# Fitting a helical minibinder to a 4Fe-4S dicluster protein

This site posed a problem of mixed chemistry: a binder had to cover cysteine-rich loops and exposed aromatic rings while accommodating the acidic and basic side chains among them. The target was a 4Fe-4S dicluster domain-containing protein from an unclassified Oceanispirochaeta, possibly a single domain of it. Every structure and binding outcome described here was predicted by computation, and none was measured.

Target sequence: MREYLFVDKSKCTGCRQCEFVCSFAHIKAYNPGRTRIRVVRNDCLDFKTLVCNQCPDPVCIKVCPQNAISCVDGLVQVDEDLCNGCGECVESCNRIFMDELAGKAINCDLCGECVKECPETALKIKTAGVK

Starting binder: KEIREFVKLMKRMLRKIINGDFDDEEKEEIKKMFEEILKKHKDKRLKRMLLHNFRMFNKMYRMLKKREVEISSKMIEMLMEQMKEMIEIFRKIQ

The predicted pose of the binder on its target:
């Protein structure tokens, strides 16, 4: 059994409240360069809300030359001590991000704070079958 | 017209926030103006987008006033971006 954060694009308004709470949940300050969910916007009406899917066959694990990314109990995790910030994972997946201050890869850890704060209930933690 | 006045008042309030000044009467006046503008438009999705942008601004105002968060360059950038997005949405409604 695998949990993942589902984004309902039909409900999302692009307001960025998910980014705000993600920042405070993890670093107790607001820094949009250190969030694990991001609203990527071309204009006010053309945007995507991107977050790690906890993929069953994660490309980020495969491409990491430092073997810093692993799956533990269905959760894709980055080991900060092993990660050297090379960015291979970010090049291969648009749902894992660089922490702009630490210079390390970060992804969603399913803390659930963004689910609580979304005003349109566009975000849900879902359970998927394992392959 | 009403939208231009709203934008002017929002910019003035943002400058006060940057300087650590929180004028609740001005904020309430801006809220009432926003609600009146919103009532005049029919596009439900754009209205929800505007509403959620304004709610985020109000949340940040309250948190900054209560000192639950610190004023930082990143927070100021977020406030400015939210205002720019609201202005762009208002232009599309007009």
């Amino acid at each position: 059994m695998r949990e993942y954060l589902f984004v309902d694009k039909s409900k999302c308004t692009g307001c960025r409240q998910c980014e705000f709470v993600c920042s405070f949940a993890h670093i107790k300050a607001y820094n949009p360069g250190r969030t694990r969910i991001r609203v990527v916007r071309n204009d006010c009406l053309d945007f995507k809300t991107l977050v790690c899917n906890q993929c069953p066959d994660p490309v980020c694990i495969k491409v990491c030359p430092q073997n810093a990314i692993s799956c533990v109990d269905g959760l894709v995790q980055v080991d900060e001590d092993l990660c050297n910030g090379c960015g291979e994972c970010v090049e291969s997946c648009n749902r894992i991000f660089m922490d702009e201050l630490a210079g390390k890869a970060i992804n969603c850890d399913l803390c659930g704070e963004c689910v609580k704060e979304c005003p349109e209930t566009a975000l849900k933690i879902k359970t998927a079958g394992v392959k | 017209k009403e939208i231009r006045e709203f934008v002017k008042l929002m910019k003035r309030m943002l400058r006060k926030i940057i300087n650590g000044d929180f004028d609740d009467e001005e904020k309430e006046e801006i809220k009432k103006m926003f609600e009146e503008i919103l009532k005049k438009h029919k596009d439900k999705r754009l209205k929800r987008m505007l509403l959620h942008n304004f709610r985020m601004f109000n949340k940040m105002y309250r948190m900054l006033k209560k000192r639950e968060v610190e004023i930082s360059s990143k927070m100021i950038e977020m406030l400015m971006e939210q205002m720019k997005e609201m202005i762009e949405i208002f232009r599309k409604i007009q």

The 94-residue binder met the target mainly through helices 3 and 4. A script chose the substitutions, and each mutant was built on the running best and compared with it.

## Helix 3 and the target's acidic edge

The mutant combining R48Q and K59Y was a poorer predicted binder than the starting design. On helix 3, Arg48 had formed a salt bridge with target Glu120, and Lys59 another with target Glu117. Removing both positive charges plausibly cost that attraction, although the mutant could not be placed reliably enough to read its contacts.

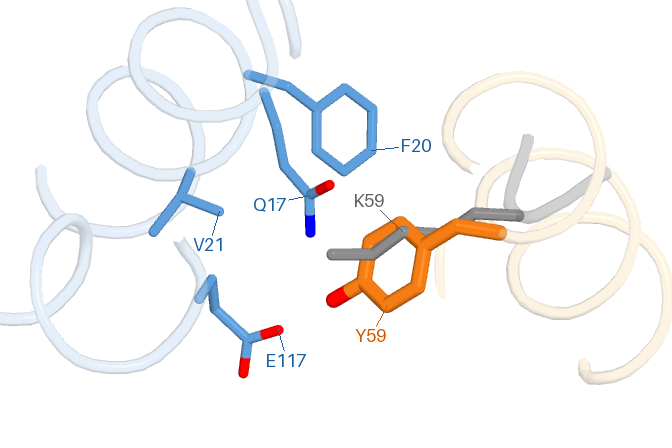
K59Y is shown with the old side chain in gray, the new one in orange, and target Gln17, Phe20, Val21 and Glu117 in blue. In every panel, a dashed line is a polar contact in that particular model; some don't hold up in repeat predictions, and the text doesn't count them.

With R48Y and M78L, the modelled interface deteriorated. Tyr48 still lay against target Glu120 but could not replace the salt bridge. On helix 4, Met78 had reached target Phe20 and Tyr30, whereas the shorter leucine reached only Tyr30, and binder Met75 also lost touch with Phe20. Either the missing charge or the thinner cover over the ring could have mattered.

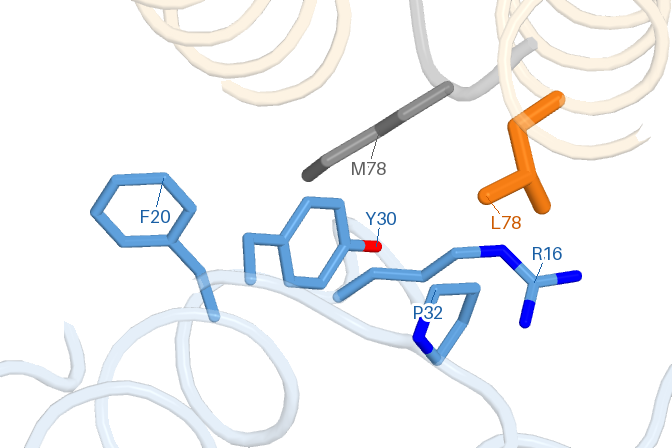
M78L is shown among target Arg16, Phe20, Tyr30 and Pro32.

R45A with H52E weakened predicted binding. Binder Arg45 had hydrogen-bonded to the backbone of target Ser10 and Cys12. Binder His52 had nestled among target Thr13, Cys15, Pro119 and Glu120, hydrogen-bonding to the last. No dependable complex emerged, but alanine cannot make arginine's side-chain bonds, and glutamate may have fitted this niche poorly.

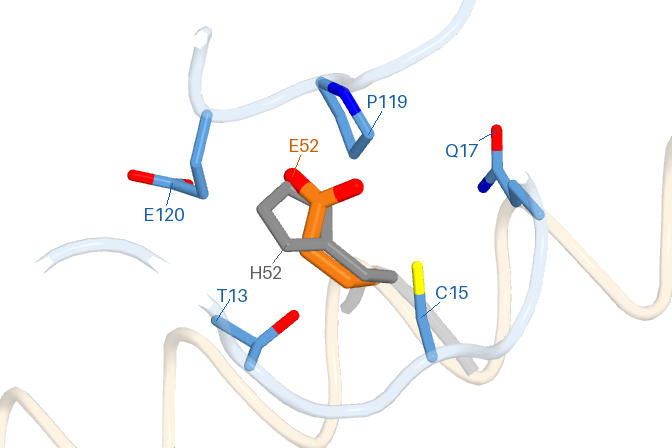
H52E, laid onto the earlier design's pose, is shown with target Thr13, Cys15, Gln17, Pro119 and Glu120.

## Both helices along the cysteine-bearing loops

R55Q and E85D together left predicted binding about the same, so neither was kept. Position 55 on helix 3 only grazed target Gln17 before and after. On helix 4, Glu85 had paired with target Arg16 and Arg41, while the shorter aspartate held only Arg41. Binder Lys59 gained a hydrogen bond to target Gln17, and binder Met75 left target Phe20. The lost salt bridge was apparently dispensable or compensated.

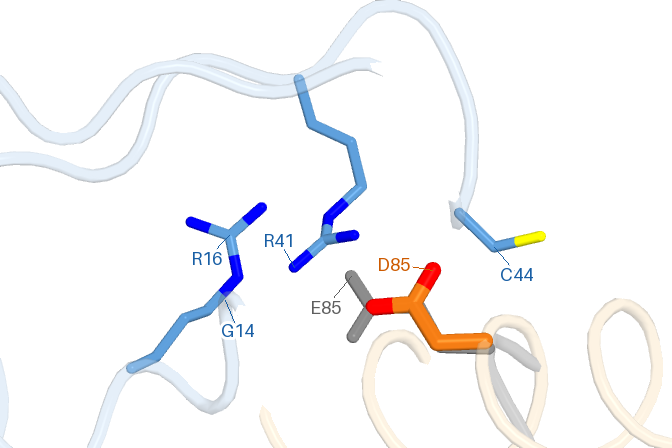
E85D is shown near target Gly14, Arg16, Arg41 and Cys44.

The H52F and E88I mutant was far inferior by the score. Phenylalanine retained a ring at position 52 but lacked the nitrogens that let histidine bond to target Glu120. Isoleucine replaced a helix 4 glutamate that had rested against target Cys44. The binder's placement became uncertain, leaving the lost polarity at 52 as only one possible cause.

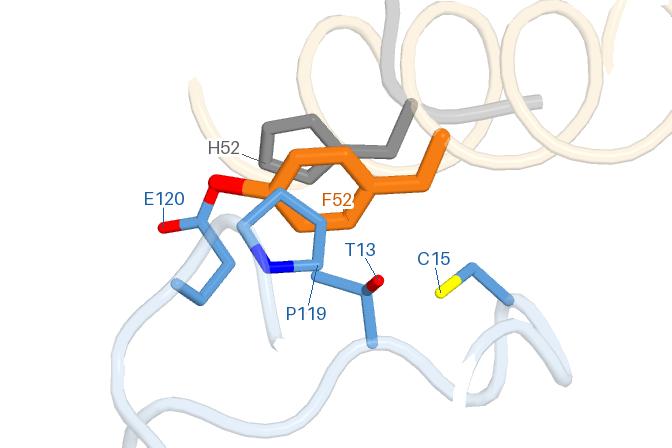
H52F is shown with target Thr13, Cys15, Pro119 and Glu120.

Combining R45A, E88R and I89L gave a poorer predicted binder. Alanine again removed the side chain that bonded to the target's loop backbone, while the other substitutions altered two helix 4 residues touching target Cys44. Both mutants containing R45A had now failed to settle into a credible pose, which hinted at a role for Arg45 without isolating it.

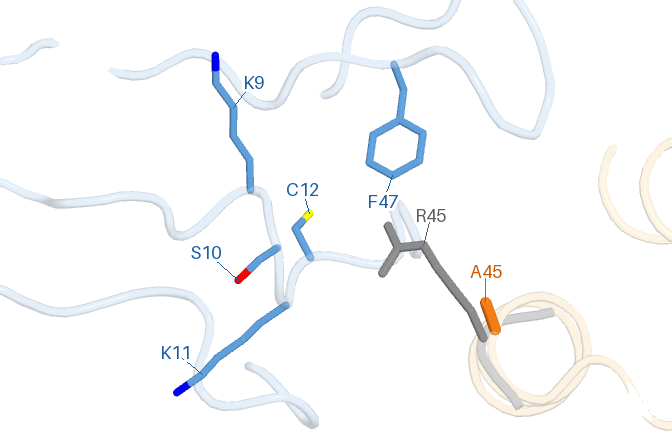
R45A is shown beside target Lys9, Ser10, Lys11, Cys12 and Phe47.

After M49Y, H52E and I89Y, predicted binding was much weaker. Met49 on helix 3 had fitted against target Thr13 and Leu45, and binder Ile89 against target Cys44. Two rigid, bulky tyrosines may have crowded these loops, and glutamate at 52 may have contributed, but the model was too uncertain to show new contacts.

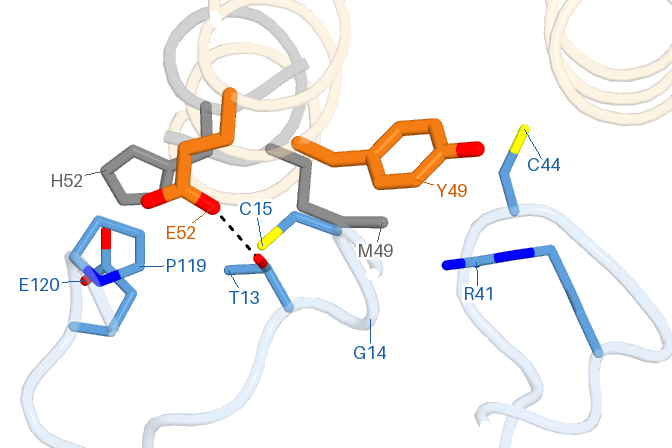
H52E and M49Y are shown with target residues including Thr13, Cys15, Cys44 and Glu120.

M49S paired with Q82Y made the modelled interface deteriorate sharply. Serine offered little of the nonpolar surface that Met49 had presented to target Leu45. Tyrosine replaced the helix 4 glutamine that had hydrogen-bonded to the backbone of target Cys15, a kind of bond sensitive to reach and angle. Without a trustworthy pose, both explanations remained conjecture.

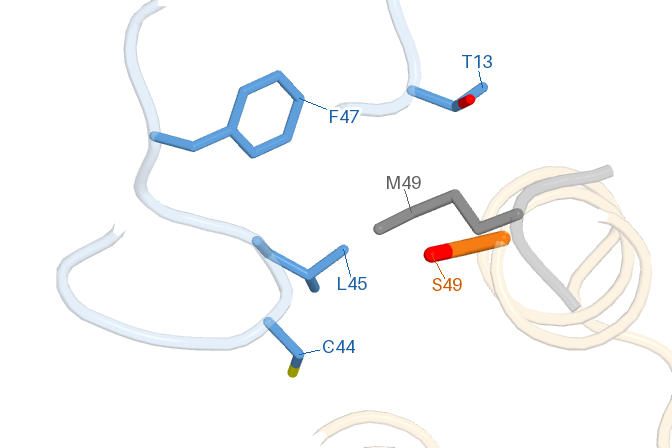
M49S is shown with target Thr13, Cys44, Leu45 and Phe47.

The mutant carrying M63Q and I89K was inferior by the score to the starting design, still the running best. Position 63 on helix 3 traded contact with target Phe20 for a hydrogen bond to target Tyr30, which also gained contacts with binder residues 69 to 71. Lys89 stayed against target Cys44 and added a salt bridge to target Asp43. However, binder Met78 lost target Tyr30, and binder Glu85 lost its bridge to target Arg16 and its packing against Arg41. The new polar contacts apparently did not repay what they displaced.

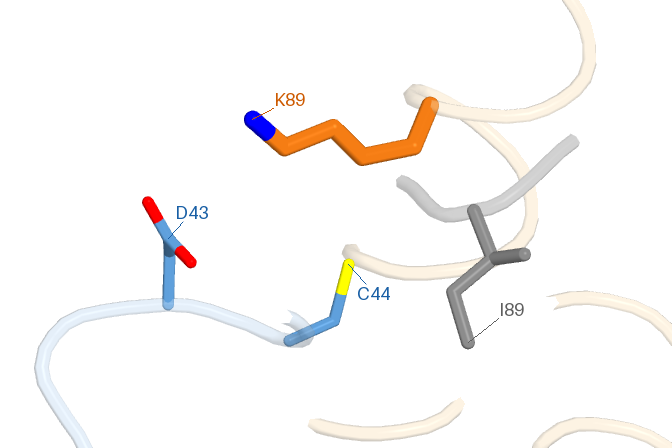
I89K is shown next to target Asp43 and Cys44.

H52D, M56L and E85L produced a far better predicted binder, which became the running best. Asp52 stayed in histidine's niche but hydrogen-bonded to target Thr13, despite an unfavorable like charge nearby on target Glu120. Leu56 on helix 3 kept methionine's contacts with target Gln17 and Phe20 and added Arg16.

Leu85 gave up its predecessor's salt bridges and lay against target Arg41 and Cys44, while binder Glu81 took over the pairing with target Arg16. A short hydrogen-bond acceptor and broader nonpolar contact could both have helped, but no single substitution could be credited.

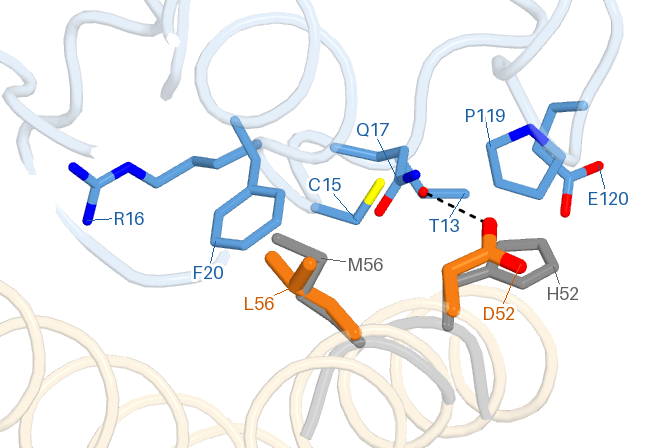
H52D and M56L are shown with target residues including Thr13, Arg16, Gln17, Phe20 and Glu120.

On this new background, L85G with E88V weakened predicted binding. Val88 maintained contact with target Cys44, but Gly85 only brushed it and no longer reached target Arg41. Binder Leu46, Glu81 and Lys92 also lost their respective interactions with target Leu45, Arg16 and Cys44. Glycine removes packing surface and tends to loosen helices, which could explain losses so widely spread.

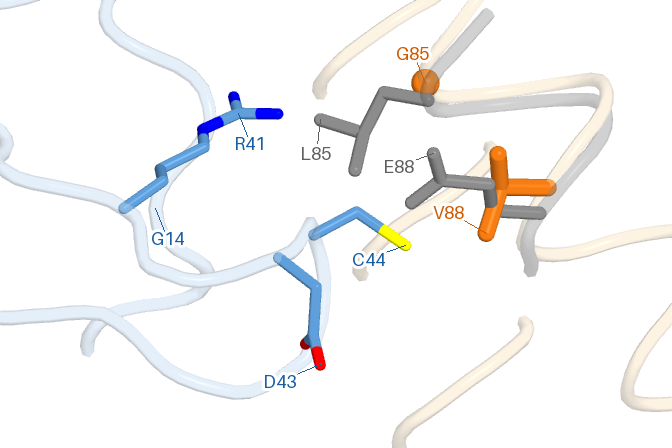
L85G and E88V are shown near target Gly14, Arg41, Asp43 and Cys44.

The modelled interface deteriorated greatly with D52P and L85F. Phe85 touched the same target residues as leucine, whereas Pro52 kept only target Cys15 and Pro119 and lost the bond to Thr13. Binder Arg45 lost its bonds to the target backbone and binder Glu81 its salt bridge, although new contacts formed around target Cys15 and Cys44. Proline lacks the amide hydrogen that a helix needs, so distortion of helix 3 was a reasonable suspect.

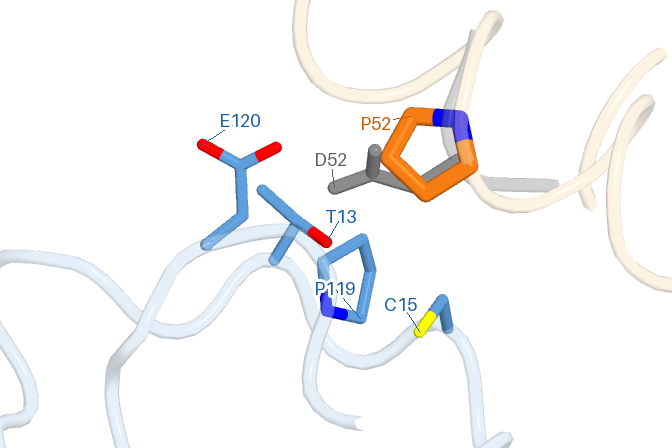
D52P is shown among target Thr13, Cys15, Pro119 and Glu120.

## The connecting loop and the start of helix 4

The E70P and K74F mutant was superior by the score, and both substitutions were carried forward. Lys74 had touched target Asn31 and Pro32, and phenylalanine kept both while reaching target Tyr30. An aromatic ring suits the flat faces of tyrosine and proline, offering a plausible reason for the gain. Position 70 made no lasting target contact in either form, though proline might have helped by stiffening the binder's loop.

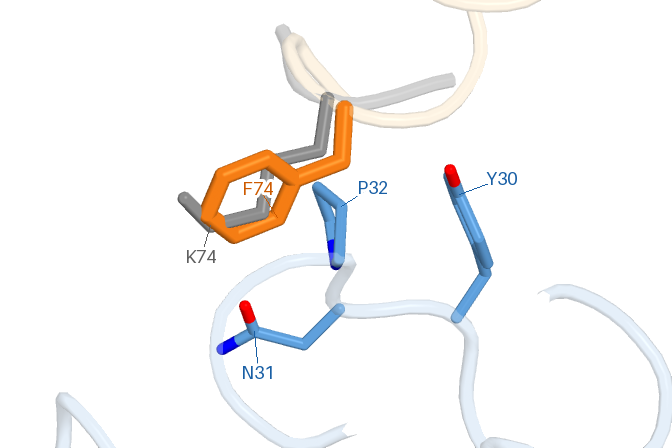
K74F is shown beside target Tyr30, Asn31 and Pro32.

## Helix 3 and the far end of helix 4

R45K with K92L left the modelled interface about as good as before, and the running best stood. In that design Arg45 bonded to the backbone of target Cys12, whereas lysine merely skimmed the loop. Near the end of helix 4, Leu92 kept lysine's contact with target Leu45 but lost Cys44. The arginine's bond therefore seemed not to be essential, unless Leu92 offset its loss.

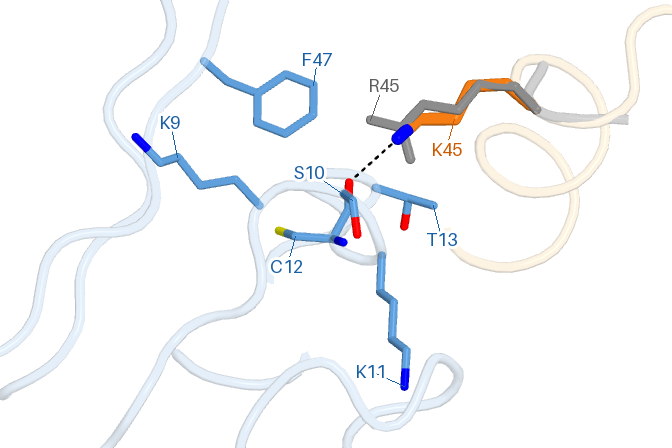
R45K is shown with target Lys9 through Thr13 and Phe47.

R45K with M49W gave a much poorer predicted binder. Lys45 had no persistent target contact, while Trp49 touched target Phe47 as well as methionine's partners, Thr13 and Leu45. Because R45K had been tolerated in the preceding mutant, suspicion fell mainly on tryptophan. Its contacts alone did not explain the drop, but a large rigid ring may have fitted less well than flexible methionine.

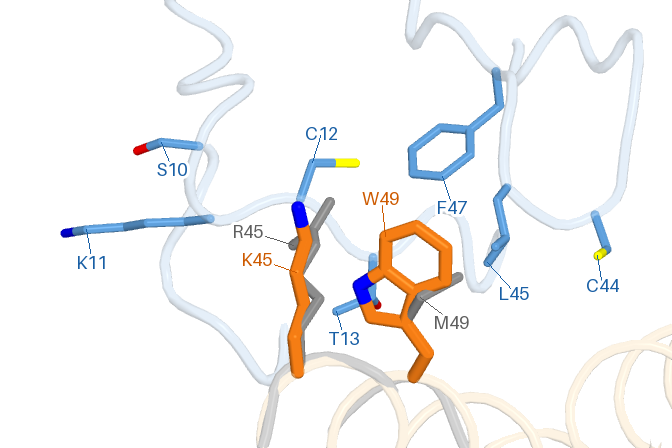
M49W and R45K are shown with target residues including Cys12, Thr13, Leu45 and Phe47.

Predicted binding became far weaker with R48T and D52M. Thr48 touched target Glu120 without arginine's salt bridge. Met52 filled the same niche as aspartate but lost the hydrogen bond to target Thr13, and binder Arg55 gained contact with target Pro119. Relieving the repulsion between Asp52 and target Glu120 apparently could not make up for the missing polar interactions.

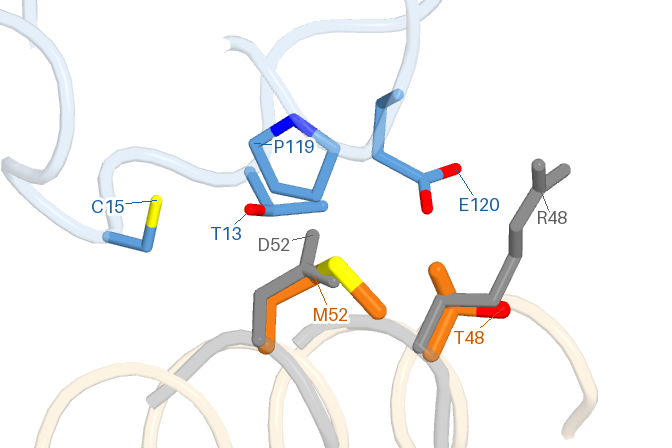
D52M and R48T are shown with target Thr13, Cys15, Pro119 and Glu120.

With N53I and R55E, the modelled interface improved, and this mutant became the running best. Both helix 3 positions had been marginal, with Asn53 just reaching target Cys15 and Arg55 target Pro119. Ile53 now sat against Cys15, and Glu55 hydrogen-bonded to target Gln17. That glutamine also gained a backbone hydrogen bond with binder Asp52 and a bond from binder Lys59, which left target Phe20. Nonpolar cover for the cysteine and a polar network around the glutamine may each have contributed.

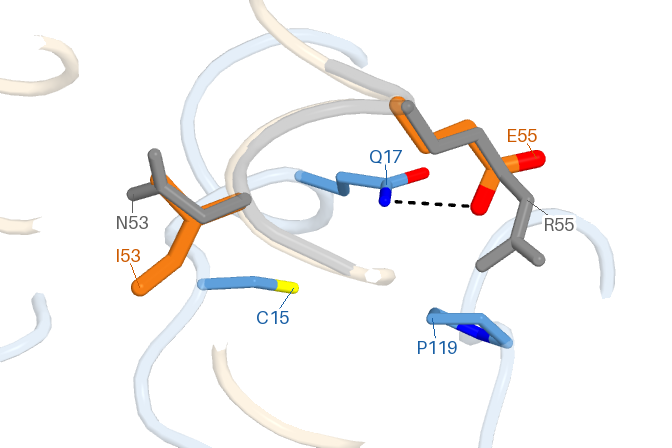
R55E and N53I are shown near target Cys15, Gln17 and Pro119.

## Helix 2 and the connecting loop

The E26D and R67G mutant was inferior by the score. Neither position 26 on helix 2 nor position 67 in the loop held a steady target contact, before or after. Even so, binder Glu55 lost its bond to target Gln17, and binder Lys59 returned to target Phe20. Any effect was presumably indirect, perhaps through a looser loop or aspartate's lower helix propensity.

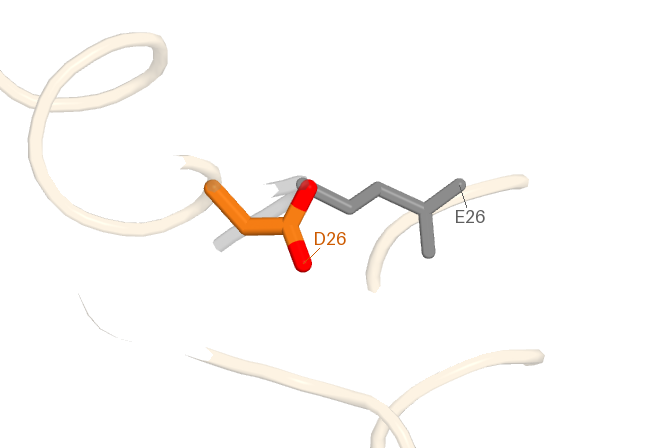
E26D is shown with no target residue close enough to draw.

## The whole interface

The best design overall carried H52D, N53I, R55E, M56L, E70P, K74F and E85L. It was a far better predicted binder than the starting design, and its interface was modelled with confidence.

Final binder: KEIREFVKLMKRMLRKIINGDFDDEEKEEIKKMFEEILKKHKDKRLKRMLLDIFELFNKMYRMLKKREVPISSFMIEMLMEQMKLMIEIFRKIQ

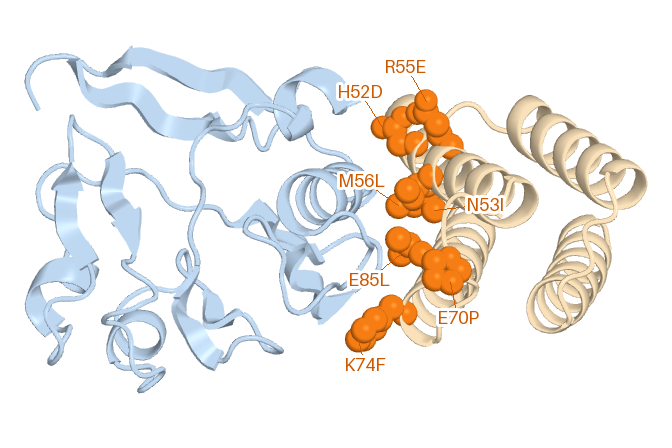
The final complex is shown with the target in pale blue, the binder in pale orange, and side chains that differ from the start as orange spheres.

Since substitutions always came in groups, the preferences at individual positions were inferences. On helix 3, the predictions favored a positive Arg48 opposite target Glu120, a flexible Met49 against target Thr13, Leu45 and Phe47, and a short, polar Asp52 bonding to Thr13. They also favored aliphatic Ile53 and Leu56 over target Cys15 and Phe20, with polar Glu55 and Lys59 around target Gln17 and the lysine bridging to Glu117. Binder Arg45 bonded to the target's loop backbone, though lysine was tolerated in one pairing.

On helix 4, the favored design placed aromatic Phe74 beside target Tyr30 and Pro32, acidic Glu81 opposite target Arg16, Gln82 at the backbone of target Cys15, and nonpolar Leu85 and Ile89 against target Cys44. Binder methionines 60, 63, 75 and 78 covered the target's aromatic patch.

The predictions disfavored mutants that removed the charge at binder position 45 or 48, put serine or an aromatic ring at 49, placed glutamate, phenylalanine, methionine or proline at 52, or introduced glycine at 67 or 85. Added contacts tended to be favored when they left the surrounding interface largely intact.